The target was a type II toxin-antitoxin system PemK/MazF family toxin.

Target sequence: MNQPFPRRGEVWLADLPGDKVRPIVVMTRGTVIRYLHSVVAAPVTSTVRDIPSEVALTIEEGLLHNSAANFDNLQLVSRSRLIRRVGALSEAKIAEACRALRFSVAC

Starting antibody Fv, numbered sequentially along each chain: VH: QVQLQESGPGLVKPSQTLSLTCTVSGGSLTDDSYSWSWIRQPPGKGLEWIGVIFYSGKTKYSPSLKSRVSISWDTSKNQFSLKLSSVTPADTAVYYCARNKNDDWTAWFDYWGQGTMVTVSS VL: QSALTQPPSVSGTPGQSVTISCAGANNKISKYDPVSWYQQLPGTAPKLMIYKDNKRPSGIPDRFSGSKSGNTASLTISGLQAEDEADYYCASIPLPGRGVFGTGTKLTVL

The predicted pose of the binder on its target:
């Protein structure tokens, strides 16, 4: 019954409450994910705004067209709502995601 | 309206490389709404997906054919091509090119070429 | 990568409804795996009939419908006509660049 647990920087399809199934980028540190019921994630959108709180994603991260992870709309996502992994960010893209997260919360 | 047209030799000898080209009109290979696939159908058999080239030029191939298949493109001619090496009579099939209409993480094949028959025979 | 399973053949008479099933490995398709359906008339290329489980492209008659229940997708053809005699294939792309077709179903109109 247990799914493979997600890791930080992976792109997963998620069944988000009040929304459609959409890709999300897992940001919760991987060392603790298996002990947590939920992860912090940025949802992915095909409506790209090219702003500092977004991270560009493409087929290299598992998206079929140009997309963006939206750090202005961080979600707490239950692990039970994660469907399957479709891709992952490189270490360079994870660093970009950390900068976008810092920007979105003014740290 | 997009159109796809396969071209290439109809007869290939065993151990040679099968080479086909799909010419696309009415659309652009680099439009991120679409990806471009090769699919084949042996006589009297079902459809088998071979591989895809994405709008970025990145490729992915069926695991069963990956060691023998290469897909490439020439975006200035709006063409993408299939090479299948070391062919045997089991590779005899109608070969189709098709456009994938992309949606987030999935797709479907919304336009197909007419198909071209390739026979592998001594 | 595993093929999607379809019955080899189905038949019906004009005016009836027929249903063609499509199941993944171990006869399962998750509710999150979108399925598309293709009609192949003799000697022609496949044509898209249904996408995303139940959506029809423009120009496809509404007597063609798709559904998914549990782990099985279905194509239903109501008001069967002689021109519907064809091979039908389901397909799914569960991961980017990982397309898979069903085994195909020959529909005979008696």
């Amino acid at each position: 019954m247990n799914q493979p647990f997600p890791r930080r920087g992976e792109v997963w399809l998620a069944d988000l409450p009040g929304d459609k199934v959409r890709p999300i980028v897992v940001m919760t540190r991987g060392t603790v994910i298996r002990y947590l019921h939920s992860v912090v994630a940025a949802p992915v959108t095909s409506t790209v705004r090219d702003i500092p709180s977004e991270v560009a994603l493409t087929i290299e991260e598992g998206l079929l067209h140009n997309s963006a992870a939206n750090f202005d709309n961080l979600q707490l996502v239950s692990r039970s709502r994660l469907i399957r992994r479709v891709g992952a960010l490189s270490e360079a893209k994870i660093a970009e995601a950390c900068r976008a997260l810092r920007f979105s919360v003014a740290c | 309206q997009v159109q796809l047209q396969e071209s290439g030799p109809g007869l290939v000898k065993p151990s040679q490389t099968l080479s086909l080209t799909c010419t696309v009109s009415g659309g652009s290979l680099t439009d991120d709404s679409y990806s471009w696939s090769w699919i084949r159908q042996p006589p009297g058999k079902g459809l088998e997906w071979i591989g895809v080239i994405f709008y970025s030029g990145k490729t992915k191939y069926s695991p069963s054919l990956k060691s023998r298949v290469s897909i490439s493109w020439d975006t200035s001619k709006n063409q993408f091509s299939l090479k299948l090496s070391s062919v045997t009579p089991a590779d005899t099939a109608v070969y189709y090119c098709a456009r994938n209409k992309n949606d987030d993480w999935t797709a479907w094949f919304d336009y197909w070429g007419q198909g071209t028959m390739v026979t592998v025979s001594s | 990568q595993s093929a999607l399973t379809q019955p080899p053949s189905v038949s019906g008479t004009p005016g009836q409804s027929v249903t063609i099933s499509c199941a993944g490995a171990n006869n399962k398709i998750s509710k999150y795996d979108p399925v598309s359906w293709y009609q192949q008339l003799p000697g022609t290329a496949p044509k898209l009939m249904i996408y995303k489980d139940n959506k029809r492209p423009s120009g496809i008659p509404d007597r063609f419908s798709g559904s998914k229940s549990g782990n099985t997708a279905s194509l239903t053809i109501s008001g069967l006509q002689a021109e519907d005699e064809a091979d039908y294939y389901c397909a799914s792309i569960p991961l980017p660049g990982r397309g898979v077709f069903g085994t195909g179903t020959k529909l005979t109109v008696l």

All structures and binding outcomes here were computed predictions, not measurements.

Trial 1 made the replacement heavy N102E in CDR-H3, where the asparagine had rested against target L64 and hydrogen-bonded to its backbone. Relative to the starting baseline, the replacement strengthened the predicted association and was kept. The glutamate still touched L64 but lost the hydrogen bond. Nearby, heavy D104 traded a backbone bond with target L64 for a bond to S46, and heavy W105 reached target R22 and V44. This resettling of the loop probably outweighed some lost packing at target H65 and N66.

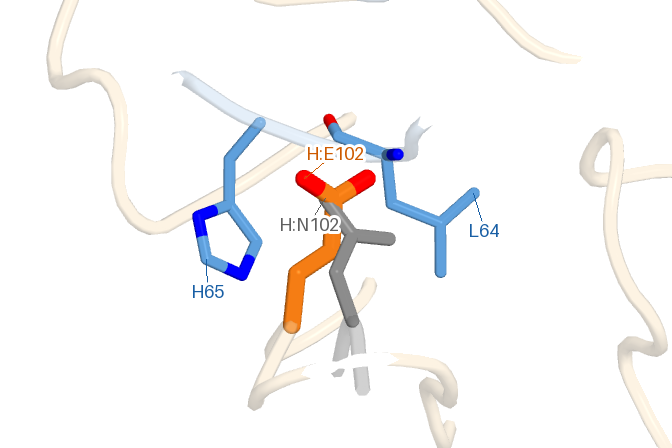
Heavy N102E beside target L64 and H65, with the old side chain gray, the new one orange and target residues blue. The close-ups each come from a single predicted structure, whose polar contacts are dashed; some don't hold up in repeat predictions, and the text doesn't count them.

Trial 2 tried heavy E102T, replacing the glutamate that lay against target L64. Carrying it, the binder formed a predicted interaction far weaker than the baseline's, so glutamate stayed. Threonine also touched L64, but light L95 lost its contact with that residue and its backbone hydrogen bond to target R84. A short, beta-branched side chain may have shifted how the neighboring loops sat.

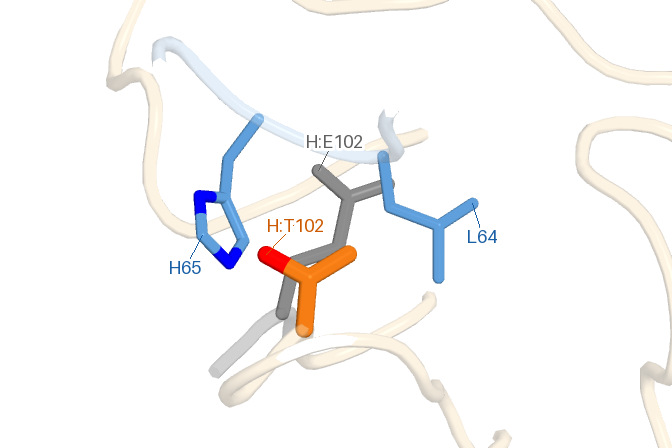
Heavy E102T beside target L64 and H65.

Trial 3 made light Y32F in CDR-L1. The tyrosine had packed against target D15, V21 and I83 and hydrogen-bonded to D15. The effect on predicted binding was about neutral, and the baseline kept tyrosine. Phenylalanine preserved the packing without the hydrogen bond, suggesting that the hydroxyl added little.

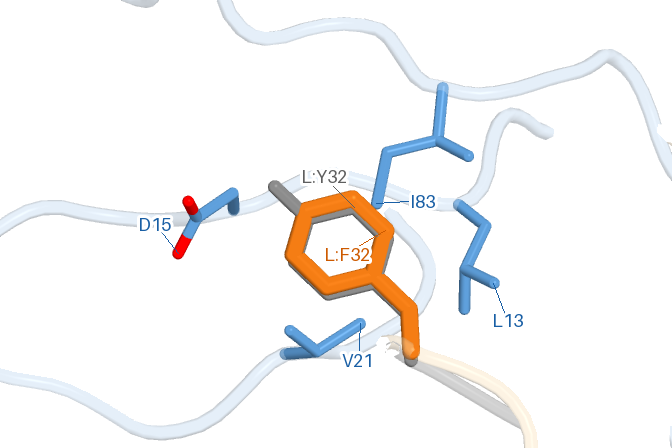
Light Y32F among target L13, D15, V21 and I83.

Trial 4 paired heavy S56D in CDR-H2 with light K28D in CDR-L1. The serine had only grazed target I59, and the lysine had made no lasting contact. Relative to the baseline, the pair strengthened the modelled association, and both were carried forward. Heavy D56 and its neighbor Y55 now leaned on target I59, while light D28 still had no consistent partner. Closer packing around I59 may have helped, as may the added negative charge, but neither replacement was tested alone.

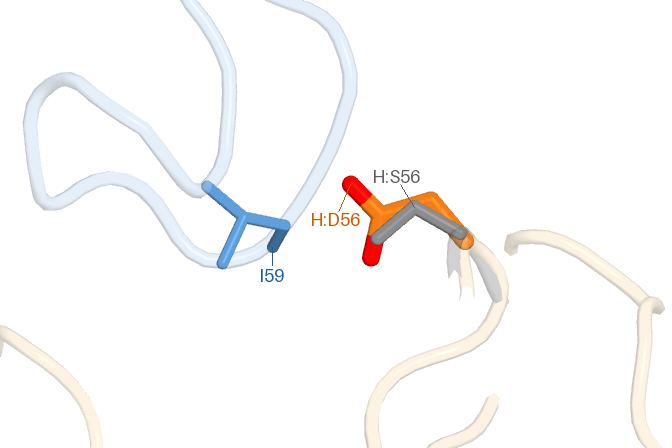
Heavy S56D beside target I59.

Trial 5 made heavy E102H, again replacing the glutamate against target L64. With histidine, the binder formed a stronger predicted interaction and became the new baseline. The ring packed against L64 and restored a hydrogen bond to its backbone. Histidine plausibly combined reach, which glutamate had offered, with the ability to donate a hydrogen bond, which asparagine had.

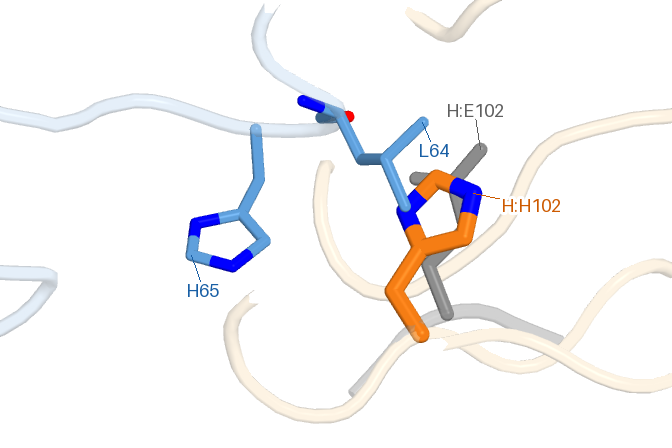
Heavy E102H beside target L64 and H65.

Trial 6 combined light Y32K with light L95I in CDR-L3. The tyrosine had touched target D15 and I83; the leucine had nestled against target L63, L64 and V86, its backbone hydrogen-bonded to R84. The effect on computed binding was strongly negative, and both were dropped. No reliable pose emerged, so the new contacts were unknown. Losing the aromatic ring, moving the leucine's branch point or both could have spoiled the fit.

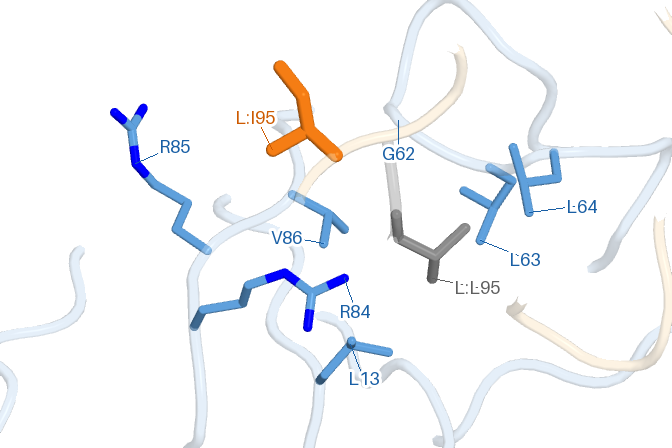
Light L95I near target L63, L64, R84 and V86.

Trial 7 made heavy K58L in CDR-H2, heavy H102L and light D28W. The lysine had lain along target I59 and E60, the histidine had packed and hydrogen-bonded at target L64, and the aspartate had brushed target I83 and R84. Relative to the baseline, the set greatly weakened the predicted association and was discarded. Heavy L58 kept only the I59 contact, heavy L102 lost the hydrogen bond, and heavy D56 sat close to the like-charged target E60. Light W28 gained packing and a backbone bond with target R84. Removing a positive charge near two acids, along with a polar ring, may have outweighed that gain.

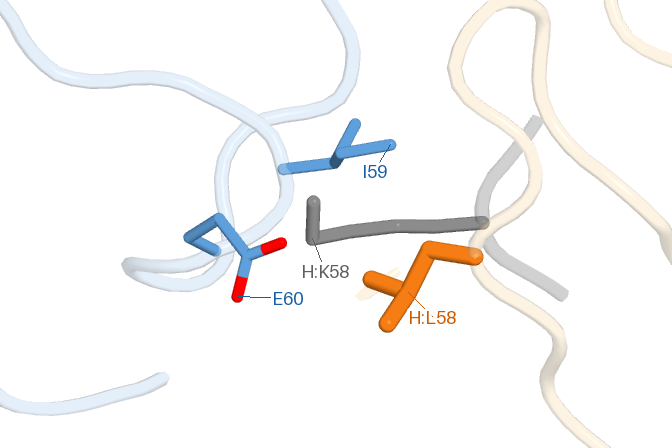
Heavy K58L beside target I59 and E60.

Trial 8 combined heavy F54M and Y55Q in CDR-H2 with light L95N. Both rings had touched target I59, and the tyrosine had also met target H65 and hydrogen-bonded to N66. The leucine had covered target L63, L64 and V86. Carrying these replacements, the binder formed a far weaker predicted interaction, and the baseline stood. The variant could not be placed with confidence. Loss of hydrophobic surface on both chains was a likely cause, though no single replacement could be blamed.

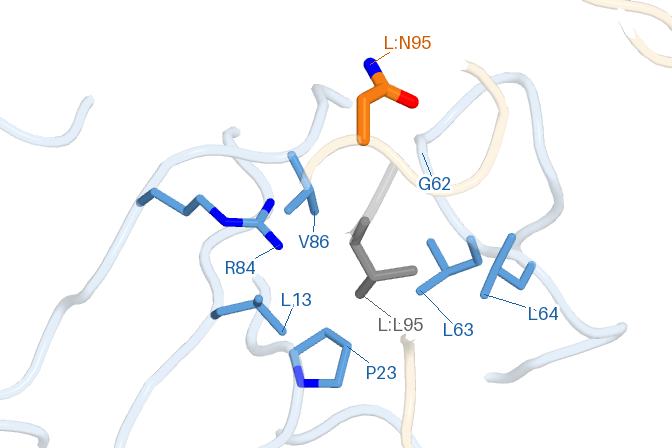
Light L95N near target L13, L63, L64 and V86.

Trial 9 paired heavy D56Y with light Y32P. The aspartate had contacted target I59, and the tyrosine target D15 and I83. The effect on predicted binding was sharply negative, and neither was kept. With no dependable pose, contacts could not explain the result. Proline might have distorted CDR-L1, or the new tyrosine might have crowded the surface around I59.

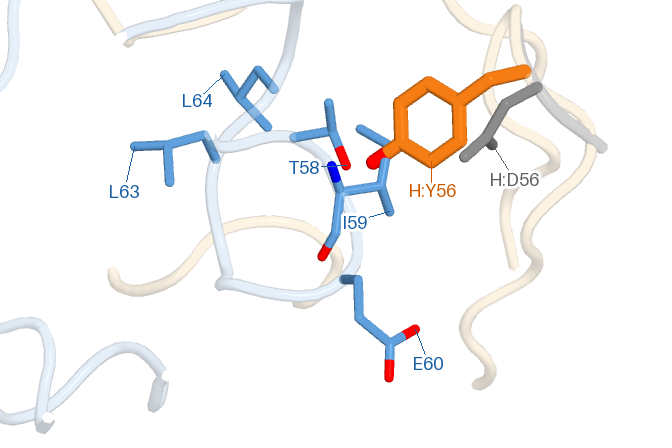
Heavy D56Y, laid onto the earlier design's pose, near target T58, I59 and E60.

Trial 10 made heavy D104A in CDR-H3 and light L95Y. The aspartate had formed a salt bridge with target K20, a hydrogen bond to S46 and, through its backbone, another to H65. The leucine had sat against target L63, L64 and V86. Relative to the baseline, the pair greatly weakened the computed association and was set aside. The binder's placement became uncertain. Alanine could not supply the charge, and tyrosine may have been too large for the leucine's site.

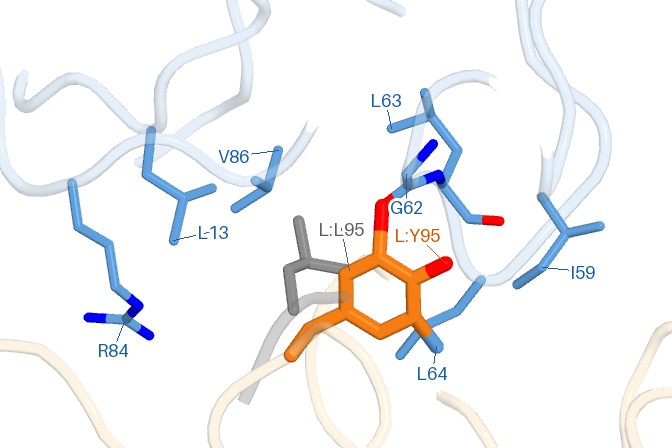
Light L95Y near target L63, L64, R84 and V86.

Trial 11 tried heavy D104G alone, replacing the side chain that engaged target K20 and S46. With glycine, the binder formed a predicted interaction far weaker than the baseline's, so aspartate stayed. No trustworthy pose was found. The isolated replacement showed that this position mattered, probably through its carboxylate, although glycine could also have loosened the loop.

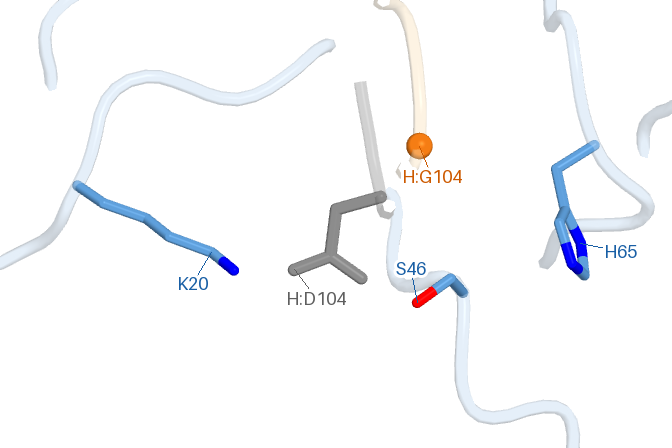
Heavy D104G beside target K20, S46 and H65.

Trial 12 tried light L95D alone, at the leucine facing target L63, L64 and V86. The effect on modelled binding was strongly negative, and leucine was retained. The complex had no well-defined arrangement. Pressing a charge against this nonpolar patch would likely have stripped it of water while giving up hydrophobic packing.

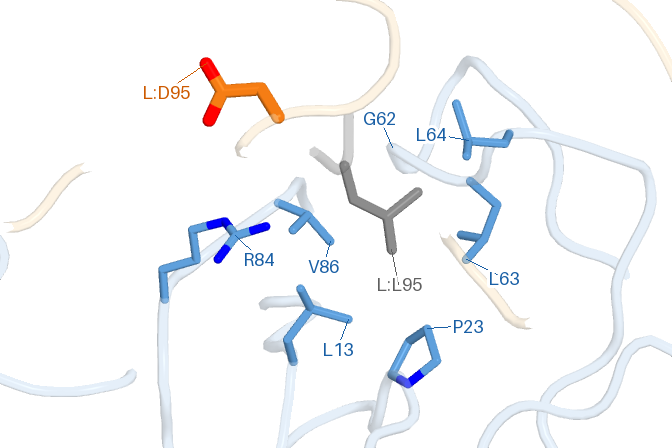
Light L95D near target L13, L63, L64 and V86.

Trial 13 combined heavy D104Q and W105Y with light G97L in CDR-L3. The aspartate had bonded to target K20, S46 and H65; the tryptophan had spread over target R22, P23, V44, T45, S46 and S67; the glycine had skimmed target L64. Relative to the baseline, the set weakened the predicted association and was not kept. Heavy Q104 made a hydrogen bond to K20 in place of the salt bridge. Heavy Y105 hydrogen-bonded to R22 and the V44 backbone but covered only R22, P23 and V44. Light L97 packed against L64, while contacts elsewhere with target I59, G62 and L63 fell away. The new bonds seemingly did not repay the lost charge and coverage.

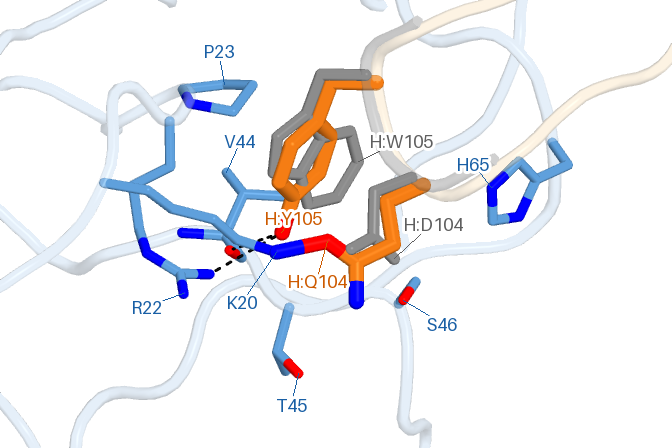
Heavy W105Y and D104Q among target K20, R22, P23, V44 and S46.

Trial 14 made heavy D32Q in CDR-H1, heavy Y55F in CDR-H2 and heavy T106Y in CDR-H3. The aspartate and tyrosine had both hydrogen-bonded to target N66, the tyrosine also touching I59 and H65, and the threonine had scarcely reached target L64. Carrying all three, the binder formed a stronger predicted interaction and became the baseline. Heavy Q32 packed against H65 and N66 and bonded to both the backbone and side chain of N66. Heavy F55 lay against I59, H65 and N66, heavy W105 gained contact with H65, and heavy Y106 only brushed target V21 and L64. The longer glutamine may have taken over the lost hydroxyl's bonding, though the contributions were not separated.

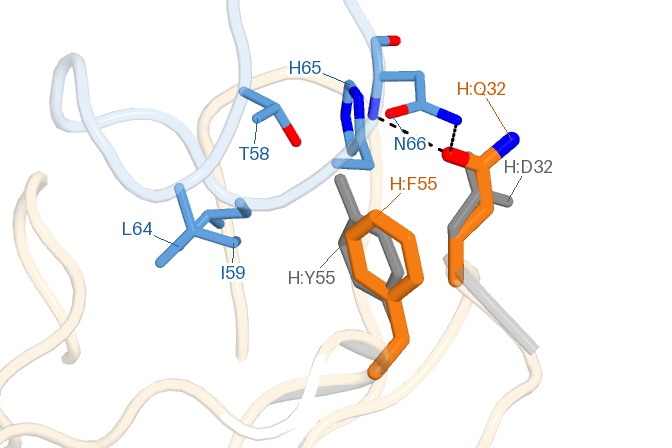
Heavy Y55F and D32Q near target I59, H65 and N66.

Trial 15 made heavy F55W, replacing the ring that rested on target I59, H65 and N66. The effect on predicted binding was strongly negative, so phenylalanine stayed. Tryptophan touched target I59, L64 and H65 but not N66, and heavy Q32 lost its packing and its bond to the N66 backbone. The larger ring probably displaced the glutamine.

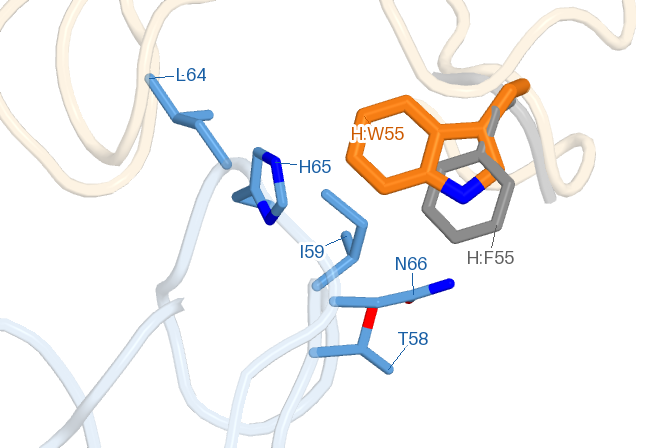
Heavy F55W near target I59, L64, H65 and N66.

The best design was that of trial 14, carrying heavy D32Q, Y55F, S56D, N102H and T106Y with light K28D. It was predicted to bind far better than the starting design, with a confidently modelled interface.

Final sequence: VH: QVQLQESGPGLVKPSQTLSLTCTVSGGSLTDQSYSWSWIRQPPGKGLEWIGVIFFDGKTKYSPSLKSRVSISWDTSKNQFSLKLSSVTPADTAVYYCARNKHDDWYAWFDYWGQGTMVTVSS VL: QSALTQPPSVSGTPGQSVTISCAGANNDISKYDPVSWYQQLPGTAPKLMIYKDNKRPSGIPDRFSGSKSGNTASLTISGLQAEDEADYYCASIPLPGRGVFGTGTKLTVL

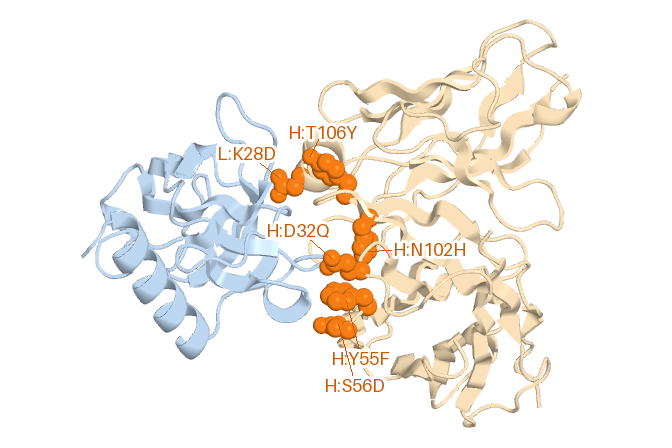
The whole final complex, with the target pale blue, the binder pale orange and side chains that differ from the start as orange spheres.

Overall, the predictions favored an aspartate at heavy 104 for target K20 and S46, and a leucine at light 95 for target L63, L64 and V86. At heavy 102, against target L64, they preferred a polar side chain with reach: histidine led glutamate, which led asparagine and threonine. The histidine's hydrogen bond was absent from the final complex, so its shape may have mattered as much. Heavy W105 supplied broad aromatic coverage around target R22 and V44, though it was never replaced alone.

Along target I59, E60, H65 and N66, the favored arrangement had phenylalanines at heavy 54 and 55, a hydrogen-bonding glutamine at heavy 32, and heavy K58 near heavy D56. Light 32 accepted tyrosine or phenylalanine against target I83. Light D33 paired with target R84 and light P96 touched target G62, both untested. The predictions argued directly against glycine at heavy 104, aspartate at light 95, threonine at heavy 102 and tryptophan at heavy 55. Less certainly, since the replacements came in groups, they disfavored removing the ring at light 32 or the positive charge at heavy 58.